# Shaping a minibinder for a ProQ/FinO domain protein

Our target is a ProQ/FinO domain-containing protein from the Rhizobium/Agrobacterium group. The site we are looking at combines a loop near the start of the chain with neighbouring helices, and it presents aromatic and aliphatic side chains among many arginines and lysines.

Here is the target, possibly one domain of the full protein: MNDTTTKPLSPWKASRGTIKVDRYSLEAAKAVNALLNEPIAVLPSAEGETVLPFRIGINIGIEKRLRPDAALPDLRKALRCYTHSAAYLYATAQPDALRHDIDGKACEPVSEGDRLNARQSFLLVQERRKQRRQQRQSEDSAQNQADRSVKSSPAASS

And here is our starting binder, 77 residues long: SYEGLDDAGLQALILYGFRRFKAGDEAATRAFAASISDNVLDRLQDVFKKYAKDLAPYVTYSEGEEFLDYLMYLKSD

Co-folded model of the target and the binder:
Amino acid sequence: MNDTTTKPLSPWKASRGTIKVDRYSLEAAKAVNALLNEPIAVLPSAEGETVLPFRIGINIGIEKRLRPDAALPDLRKALRCYTHSAAYLYATAQPDALRHDIDGKACEPVSEGDRLNARQSFLLVQERRKQRRQQRQSEDSAQNQADRSVKSSPAASS
Amino acid sequence: SYEGLDDAGLQALILYGFRRFKAGDEAATRAFAASISDNVLDRLQDVFKKYAKDLAPYVTYSEGEEFLDYLMYLKSD
């Protein structure tokens, strides 16, 4: 099965329907809304709400709604956190994914190229999470062995 | 917990979860995802790739990838 790890990815073919926010994506969406004069309909605001992929160029309209006391770099960071979230990427990669304007209205399909890019980004995020988990487990095991050696050699501690 | 399963047990676990996913039983699929740890899910991914040919009569490679991707989504923070 070496060839399956080198095959080009294709877009997903089976739709999972509407994709609900996860904790991280909801917090990121709330962070975006908190920087705006008013919440925007395209963003989820509560658990159980649907992730709506953004129309191309939506950032221009969102940035115009920045509160006078908020910093534009903070808004851009919050938007990056949201659009790179697992739920957002998963929603964008759906075969029937649509883009939505700032009012939450569907305006065009997500292109095949962008669905593929979203799938690739989702898998990259998940691989990074797996690598961090494995590194933490390795560090915990090394610490446990170091702790056991210290406890089992009291004479050596002199 | 499924931490002690060998490769054959993990293959059976893939097929069990996949049946709920394929049937469109969303509640059962979410319950399955909640019943496995991140470590078990990592092992399911590895076992699926390793034994994809053996699993092919029951789950195509594309179907299995989509199922495991959905599980990864369900377990993400």
């Amino acid at each position: 099965m070496n060839d399956t790890t080198t095959k080009p990815l294709s877009p997903w073919k089976a739709s999972r329907g509407t994709i609900k926010v996860d904790r991280y994506s909801l917090e990121a969406a709330k962070a975006v809304n908190a920087l705006l004069n008013e919440p925007i309909a395209v963003l989820p605001s509560a658990e159980g709400e649907t992730v709506l992929p953004f129309r191309i160029g939506i950032n221009i309209g969102i940035e115009k709604r920045l509160r006078p006391d908020a910093a534009l770099p903070d808004l851009r960071k919050a938007l990056r956190c949201y659009t790179h979230s697992a739920a957002y990427l998963y929603a964008t990669a759906q075969p029937d994914a649509l883009r939505h304007d700032i009012d939450g209205k569907a305006c065009e399909p997500v292109s095949e190229g962008d669905r593929l890019n979203a799938r690739q980004s989702f898998l990259l995020v998940q691989e990074r999470r797996k690598q961090r988990r494995q590194q933490r487990q390795s560090e915990d095991s090394a610490q446990n062995q170091a702790d056991r050696s210290v406890k089992s050699s009291p004479a050596a501690s002199s | 917990s499924y931490e002690g399963l060998d490769d054959a047990g993990l293959q059976a676990l893939i097929l069990y979860g996949f049946r709920r996913f394929k049937a469109g039983d969303e509640a059962a699929t979410r319950a399955f995802a909640a019943s496995i740890s991140d470590n078990v899910l990592d092992r399911l991914q590895d076992v699926f790739k390793k034994y994809a040919k053996d699993l092919a009569p029951y789950v195509t490679y594309s179907e299995g990838e989509e199922f495991l991707d959905y599980l990864m989504y369900l377990k993400s923070d």

The binder's fourth helix lies against the target's Trp12, Ile19, Tyr90 and Phe122. Its third helix offers aspartates to the target's Lys130 and Arg133, and its first two helices reach the target's Arg16.

Every structure and binding effect here comes from a computer model, not from measurement. At each step, a script makes substitutions in the best design so far, which we call the incumbent.

## The fourth helix and its neighbours

We begin with D42Y and E66H. The binder's Asp42, in the third helix, rests against the target's Lys130 and forms a salt bridge with Arg133. Its Glu66, in the fourth, touches the target's Trp12 and hydrogen-bonds to the backbone of Lys13. Predicted binding is far weaker. The variant cannot be placed reliably, so we have no new contacts to read. Removing two acids beside a basic surface may be the cost, but we cannot divide the blame.

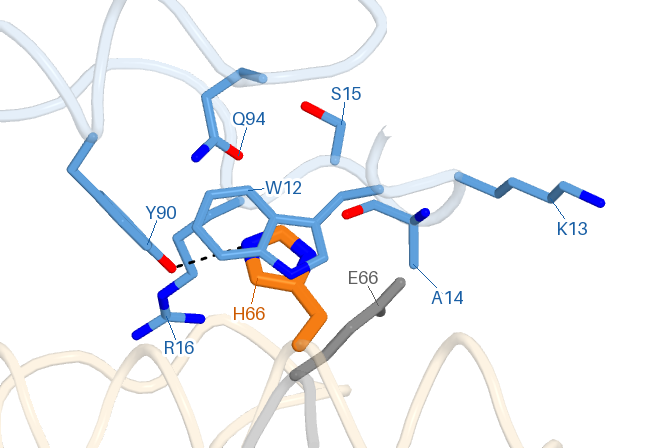
E66H is shown near Trp12, Lys13 and Tyr90, with the old side chain gray, the new one orange and target residues blue. Dashes in these pictures mark polar contacts in a single prediction; the text counts only contacts that most of the models share.

Next is M72N, in the fourth helix, where methionine lies against the target's Phe122 and Gln126. This gives weaker predicted binding, and the binder's placement is uncertain. Short, polar asparagine is probably a poor replacement for a flexible, greasy chain beside an aromatic ring.

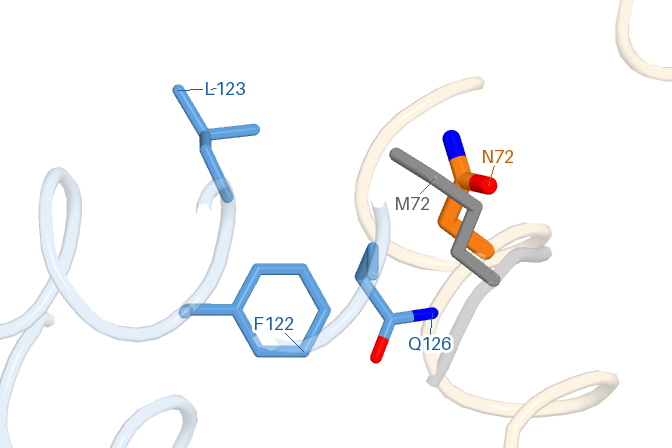
M72N is shown with the target's Phe122, Leu123 and Gln126.

Now take D42Q with E66A, again replacing the binder acids that meet the target's Lys130 and Arg133, and Trp12 and Lys13. Predicted binding comes out far weaker, with no dependable structure. Neither newcomer is a bulky ring, which suggests that the lost acids matter more than crowding. The starting design remains the incumbent.

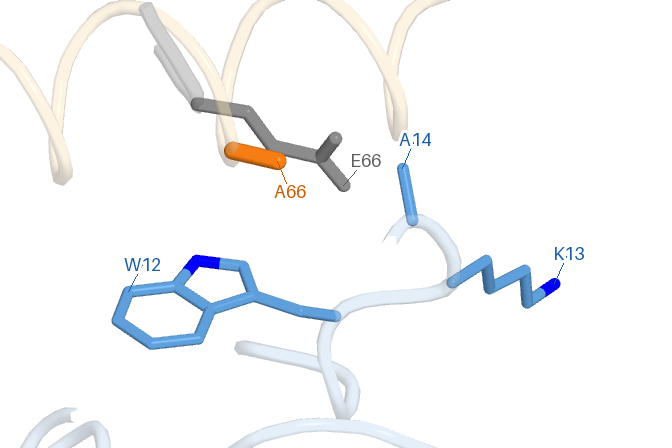
E66A appears beside the target's Trp12, Lys13 and Ala14.

D69E lengthens a fourth-helix side chain by one methylene. The aspartate touches and hydrogen-bonds to the target's Trp12, and pairs with Arg119. Here predicted binding is far stronger, and the variant becomes the incumbent. Glu69 keeps those interactions and also reaches the target's Leu123. Plausibly, the longer chain lays hydrocarbon against this hydrophobic patch and carries the charge farther out, where it is easier to accommodate.

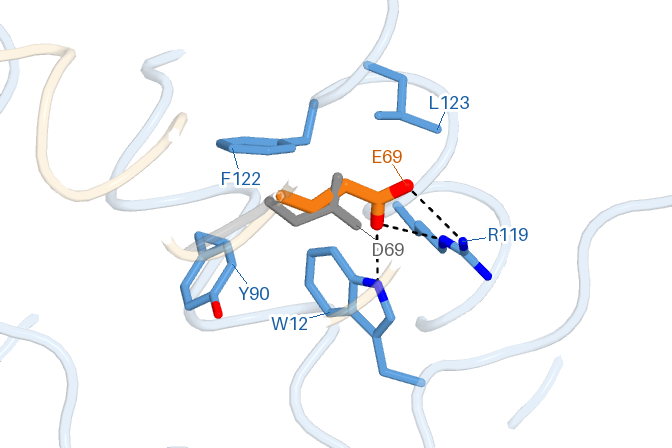
D69E is drawn among the target's Trp12, Arg119 and Leu123.

With Glu69 in place, we try E66Q and Y70M. The binder's Glu66 now meets the target's Trp12 and the backbones of Lys13 and Ala14, while its Tyr70, a helical turn along, lies against the target's Arg16 and Tyr90. The pair leaves predicted binding far weaker and the complex unresolved. Losing the charge, the flat ring that suits arginine and tyrosine, or both could be responsible.

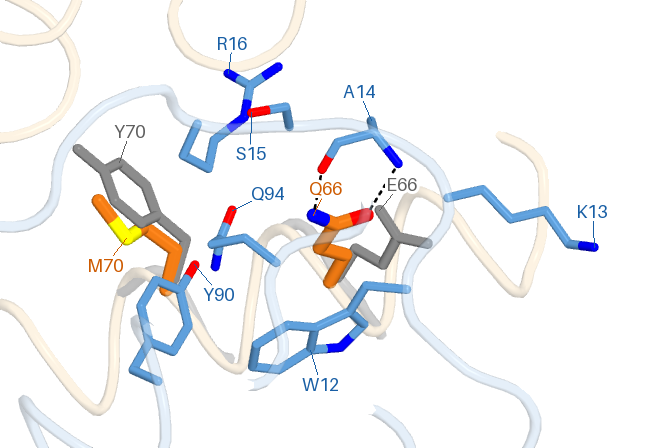
E66Q and Y70M are shown near the target's Trp12, Lys13, Ala14, Arg16 and Tyr90.

What about E69V? It replaces the glutamate that engages the target's Trp12, Arg119 and Leu123. Predicted binding becomes far weaker. Valine touches the target's Trp12, Tyr90 and Phe122, with no hydrogen bond or salt bridge. The contacts alone may not explain the loss: valine branches right beside the backbone, which is unfavorable in a helix and may fit awkwardly among these rings.

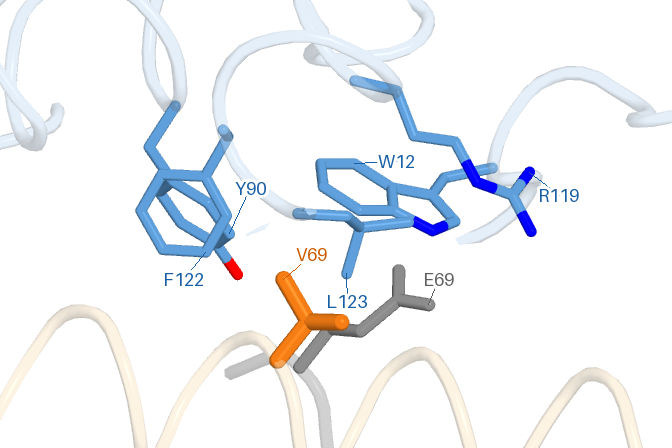
E69V is shown with the target's Trp12, Tyr90, Arg119 and Phe122.

The next step combines E65K and Y70R. The binder's Glu65, also in the fourth helix, forms a salt bridge with the target's Arg119, and its Tyr70 leans on the target's Arg16 and Tyr90. We get far weaker predicted binding and no trustworthy arrangement. Each substitution brings positive charge toward an arginine, so repulsion is a reasonable guess.

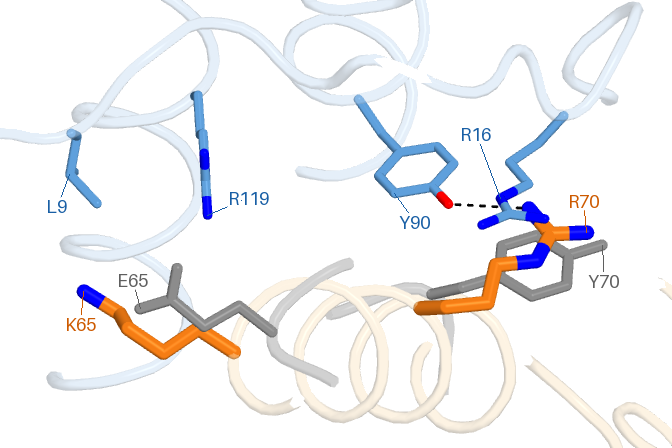
Y70R and E65K appear with the target's Leu9, Arg16, Tyr90 and Arg119.

E66L and E69F replace both binder glutamates that touch the target's Trp12, one also bonded to the loop backbone and the other to Arg119. Predicted binding is far weaker. Leu66 contacts the target's Trp12, Ala14, Ser15 and Tyr90, while Phe69 contacts Trp12, Tyr90, Phe122 and Leu123. Elsewhere, the binder's Ser62 and Glu65 gain hydrogen bonds to the loop, and its Tyr73 loses the target's Tyr90 and picks up Asp22. Apparently the added packing does not repay the lost charges and the rearrangement.

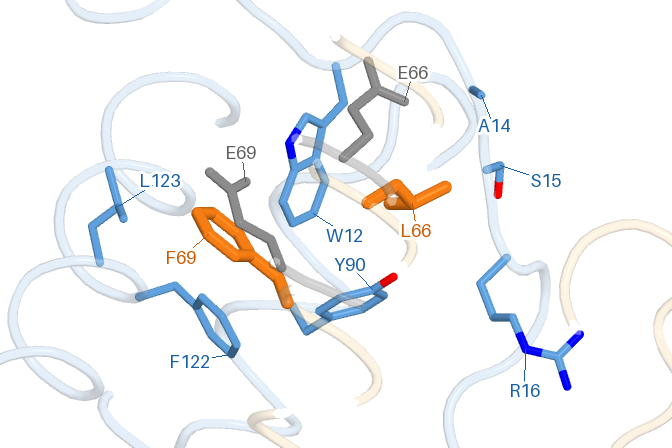
E69F and E66L are drawn among the target's Trp12, Ala14, Tyr90, Phe122 and Leu123.

Now consider D46F with M72F. The binder's Asp46, in the third helix, pairs with the target's Lys130, and its Met72 spans the target's Phe122 and Gln126. The result is weaker predicted binding. Phe46 finds no lasting partner, and Phe72 keeps only Gln126, although the binder's Asn39 gains a hydrogen bond to the target's Gln137. The missing salt bridge or the missing Phe122 contact could account for this.

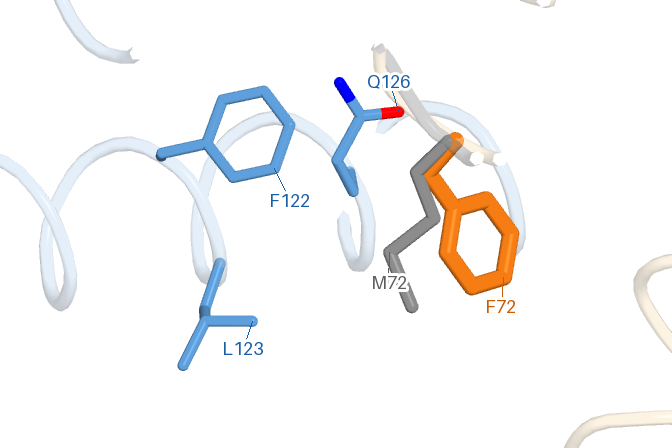
M72F is shown beside the target's Phe122, Leu123 and Gln126.

Y70V and Y73D exchange two tyrosines on the fourth helix. Tyr70 touches the target's Arg16 and Tyr90. Tyr73 nestles among the target's Ile19, Ala87, Tyr90 and Phe122 and hydrogen-bonds to the backbone of Lys20. Predicted binding turns far weaker, and no reliable complex emerges. Putting a carboxylate in a hydrophobic pocket is likely costly, though the smaller side chain at position 70 may contribute too.

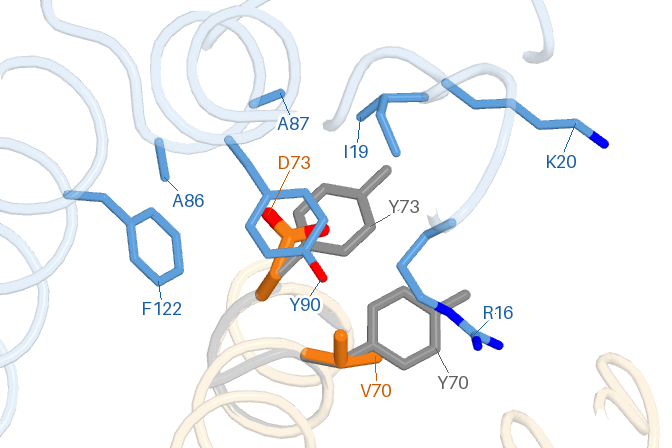
Y73D and Y70V, laid onto the earlier design's pose, are shown with the target's Arg16, Ile19, Ala87, Tyr90 and Phe122.

E69A trims to a methyl group the side chain that meets the target's Trp12, Arg119 and Leu123. Predicted binding is about the same, so the incumbent keeps Glu69. Alanine touches the target's Trp12 and Phe122. The binder's Lys49 gains a salt bridge to the target's Glu127, and its Ser62 a hydrogen bond to the target's Ser10, while its Tyr73 loses the target's Ala87 and Phe122. So the charge at position 69 is dispensable. Those new contacts may compensate, and alanine and glutamate both suit a helix better than aspartate or valine do.

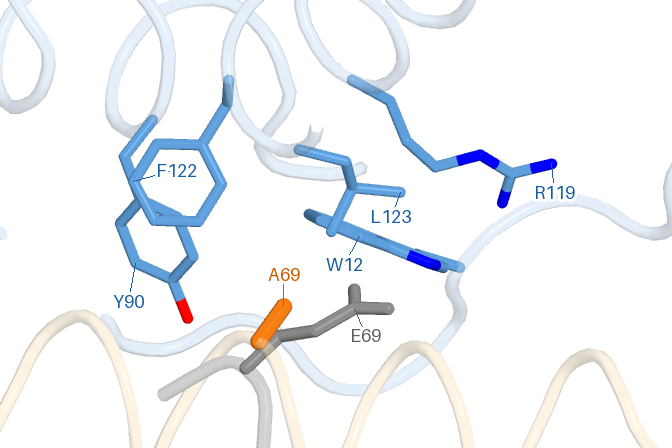
E69A appears among the target's Trp12, Arg119, Phe122 and Leu123.

## The binder's tail and the target's loop

We move to Y73L with D77Y. The binder's Tyr73 occupies the target's Ile19 pocket and bonds to the Lys20 backbone. Its Asp77, at the tip of the chain, touches the target's Asp22 and bonds to the Arg23 backbone. Together these substitutions make predicted binding far stronger, and both join Glu69 in the new incumbent.

Leu73 keeps the target's Ile19, Ala87, Tyr90 and Phe122 but gives up the hydrogen bond. Tyr77 now supplies a bond to that same Lys20 backbone, lies along Lys20, Val21 and Asp22, and bonds to Arg23 through its own backbone. The binder's Ser76 also meets Asp22. It looks like a division of labor, with leucine filling the pocket and tyrosine holding the loop, but this step cannot credit either alone.

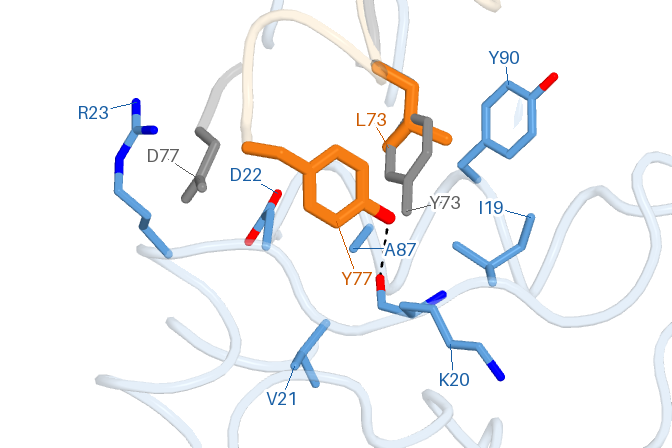
Y73L and D77Y are shown with the target's Ile19 through Arg23, Ala87 and Tyr90.

## Acidic side chains across the interface

On this incumbent, D42G removes the third-helix side chain that touches the target's Lys130 and pairs with Arg133. Predicted binding is weaker. Glycine only grazes those residues, though the backbone of the binder's Asp38 gains a hydrogen bond to Arg133. The lost salt bridge probably matters, and glycine may also loosen the helix.

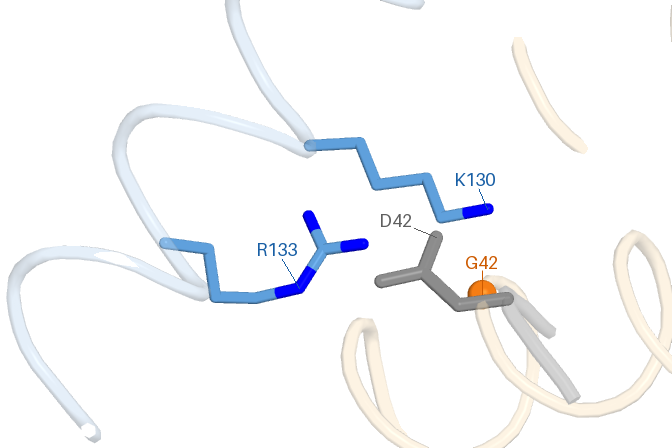
D42G is drawn with the target's Lys130 and Arg133.

E66D shortens the binder acid that rests on the target's Trp12 and bonds to the Lys13 backbone. Predicted binding hardly moves, and Glu66 stays. Aspartate makes only glancing contact with the target's Trp12 and Arg119. This suggests that charge matters more here than the exact contacts, although every uncharged replacement we have seen came with a second substitution.

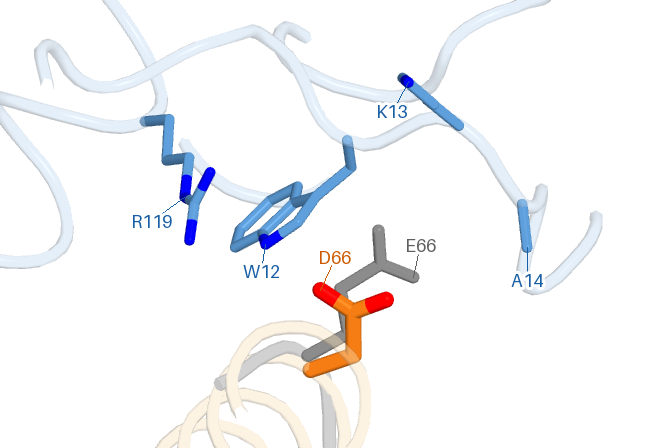
E66D appears near the target's Trp12, Lys13, Ala14 and Arg119.

In the binder's second helix, E26Q neutralizes a glutamate paired with the target's Arg16. We find predicted binding essentially unchanged, and the incumbent stands. Glutamine merely brushes Arg16, so this salt bridge seems to add little, perhaps because water competes for both partners.

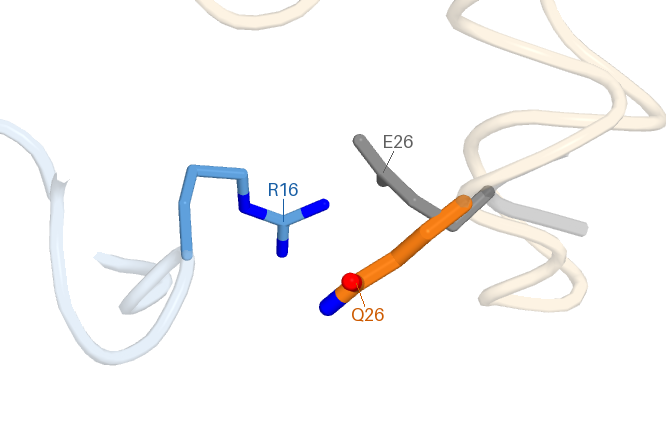
E26Q is shown with the target's Arg16.

## Aromatic rings along the target's loop

Y77I replaces the binder's terminal tyrosine, which runs along the target from Lys20 to Arg23. With it, predicted binding is weaker. Isoleucine touches only Asp22, the hydrogen bonds disappear, and the binder's Ser76 loses Asp22 as well. This isolates a contribution from Tyr77, most likely through its reach, flat ring and hydroxyl, which isoleucine cannot supply.

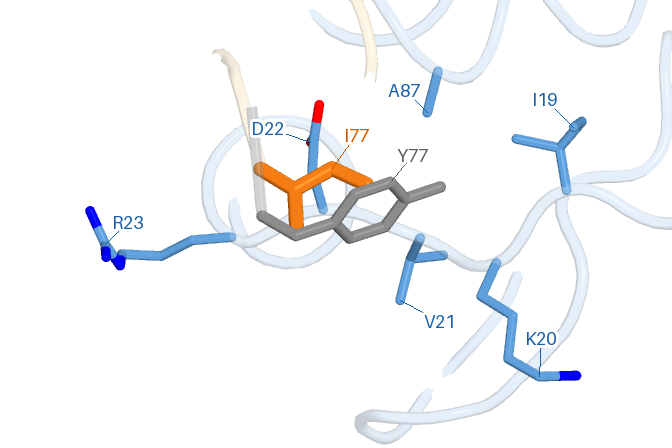
Y77I is drawn beside the target's Lys20, Val21, Asp22 and Arg23.

Then we have F21Y with E65I. The binder's Phe21, in the first helix, lies against the target's Arg16, and its Glu65 pairs with the target's Arg119. Predicted binding comes out weaker. Tyr21 retains Arg16, whereas Ile65 scarcely reaches Arg119. The lost salt bridge is the visible difference, but neither substitution is tested alone.

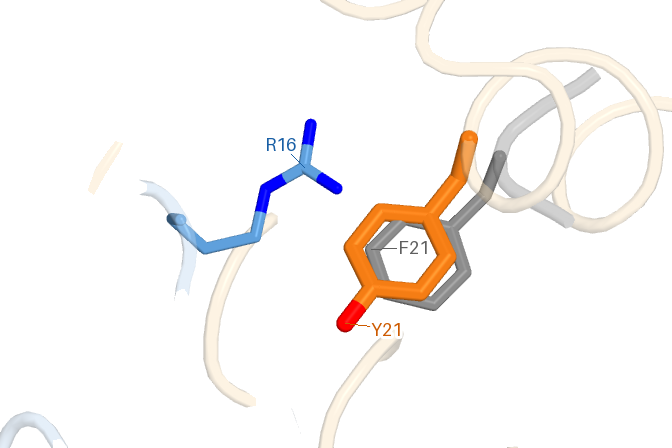
F21Y appears with the target's Arg16.

## What the target wants

The best design overall carries D69E, Y73L and D77Y. Its predicted binding is far stronger than the starting design's, and its interface is modelled with confidence.

Here is its sequence: SYEGLDDAGLQALILYGFRRFKAGDEAATRAFAASISDNVLDRLQDVFKKYAKDLAPYVTYSEGEEFLEYLMLLKSY

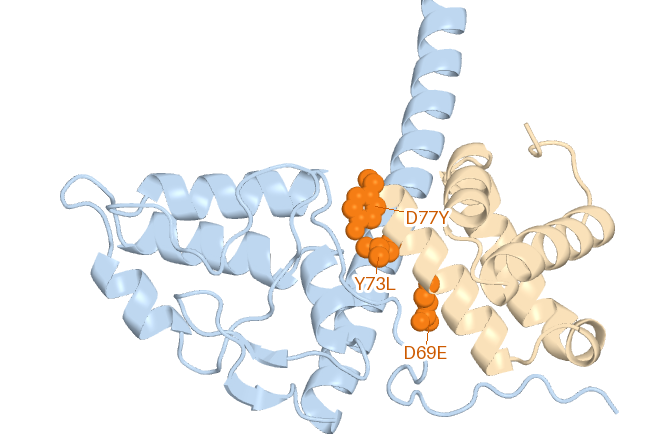
The whole final complex shows the target in pale blue, the binder in pale orange and the side chains that differ from the start as orange spheres.

The predictions favor an interface carried by the binder's fourth helix and tail. They favor leucine at 73, in the pocket formed by the target's Ile19, Ala87, Tyr90 and Phe122, together with tyrosine at 77 along the target's loop. Position 69 does best with helix-friendly glutamate or alanine, and position 72 with flexible methionine. The binder's Tyr70 is worth keeping, though the evidence comes only from paired substitutions.

Around that core, the predictions favor acids facing this basic target: aspartate at binder position 42, either acid at 66 and, less certainly, Asp46 and Glu65. The charge at 26 appears optional. They argue against aspartate or valine at 69, asparagine at 72, isoleucine at 77 and glycine at 42. The paired steps also caution against placing a charge in the hydrophobic pocket, pointing positive side chains at the target's arginines, or trading the binder's acids for hydrophobic bulk.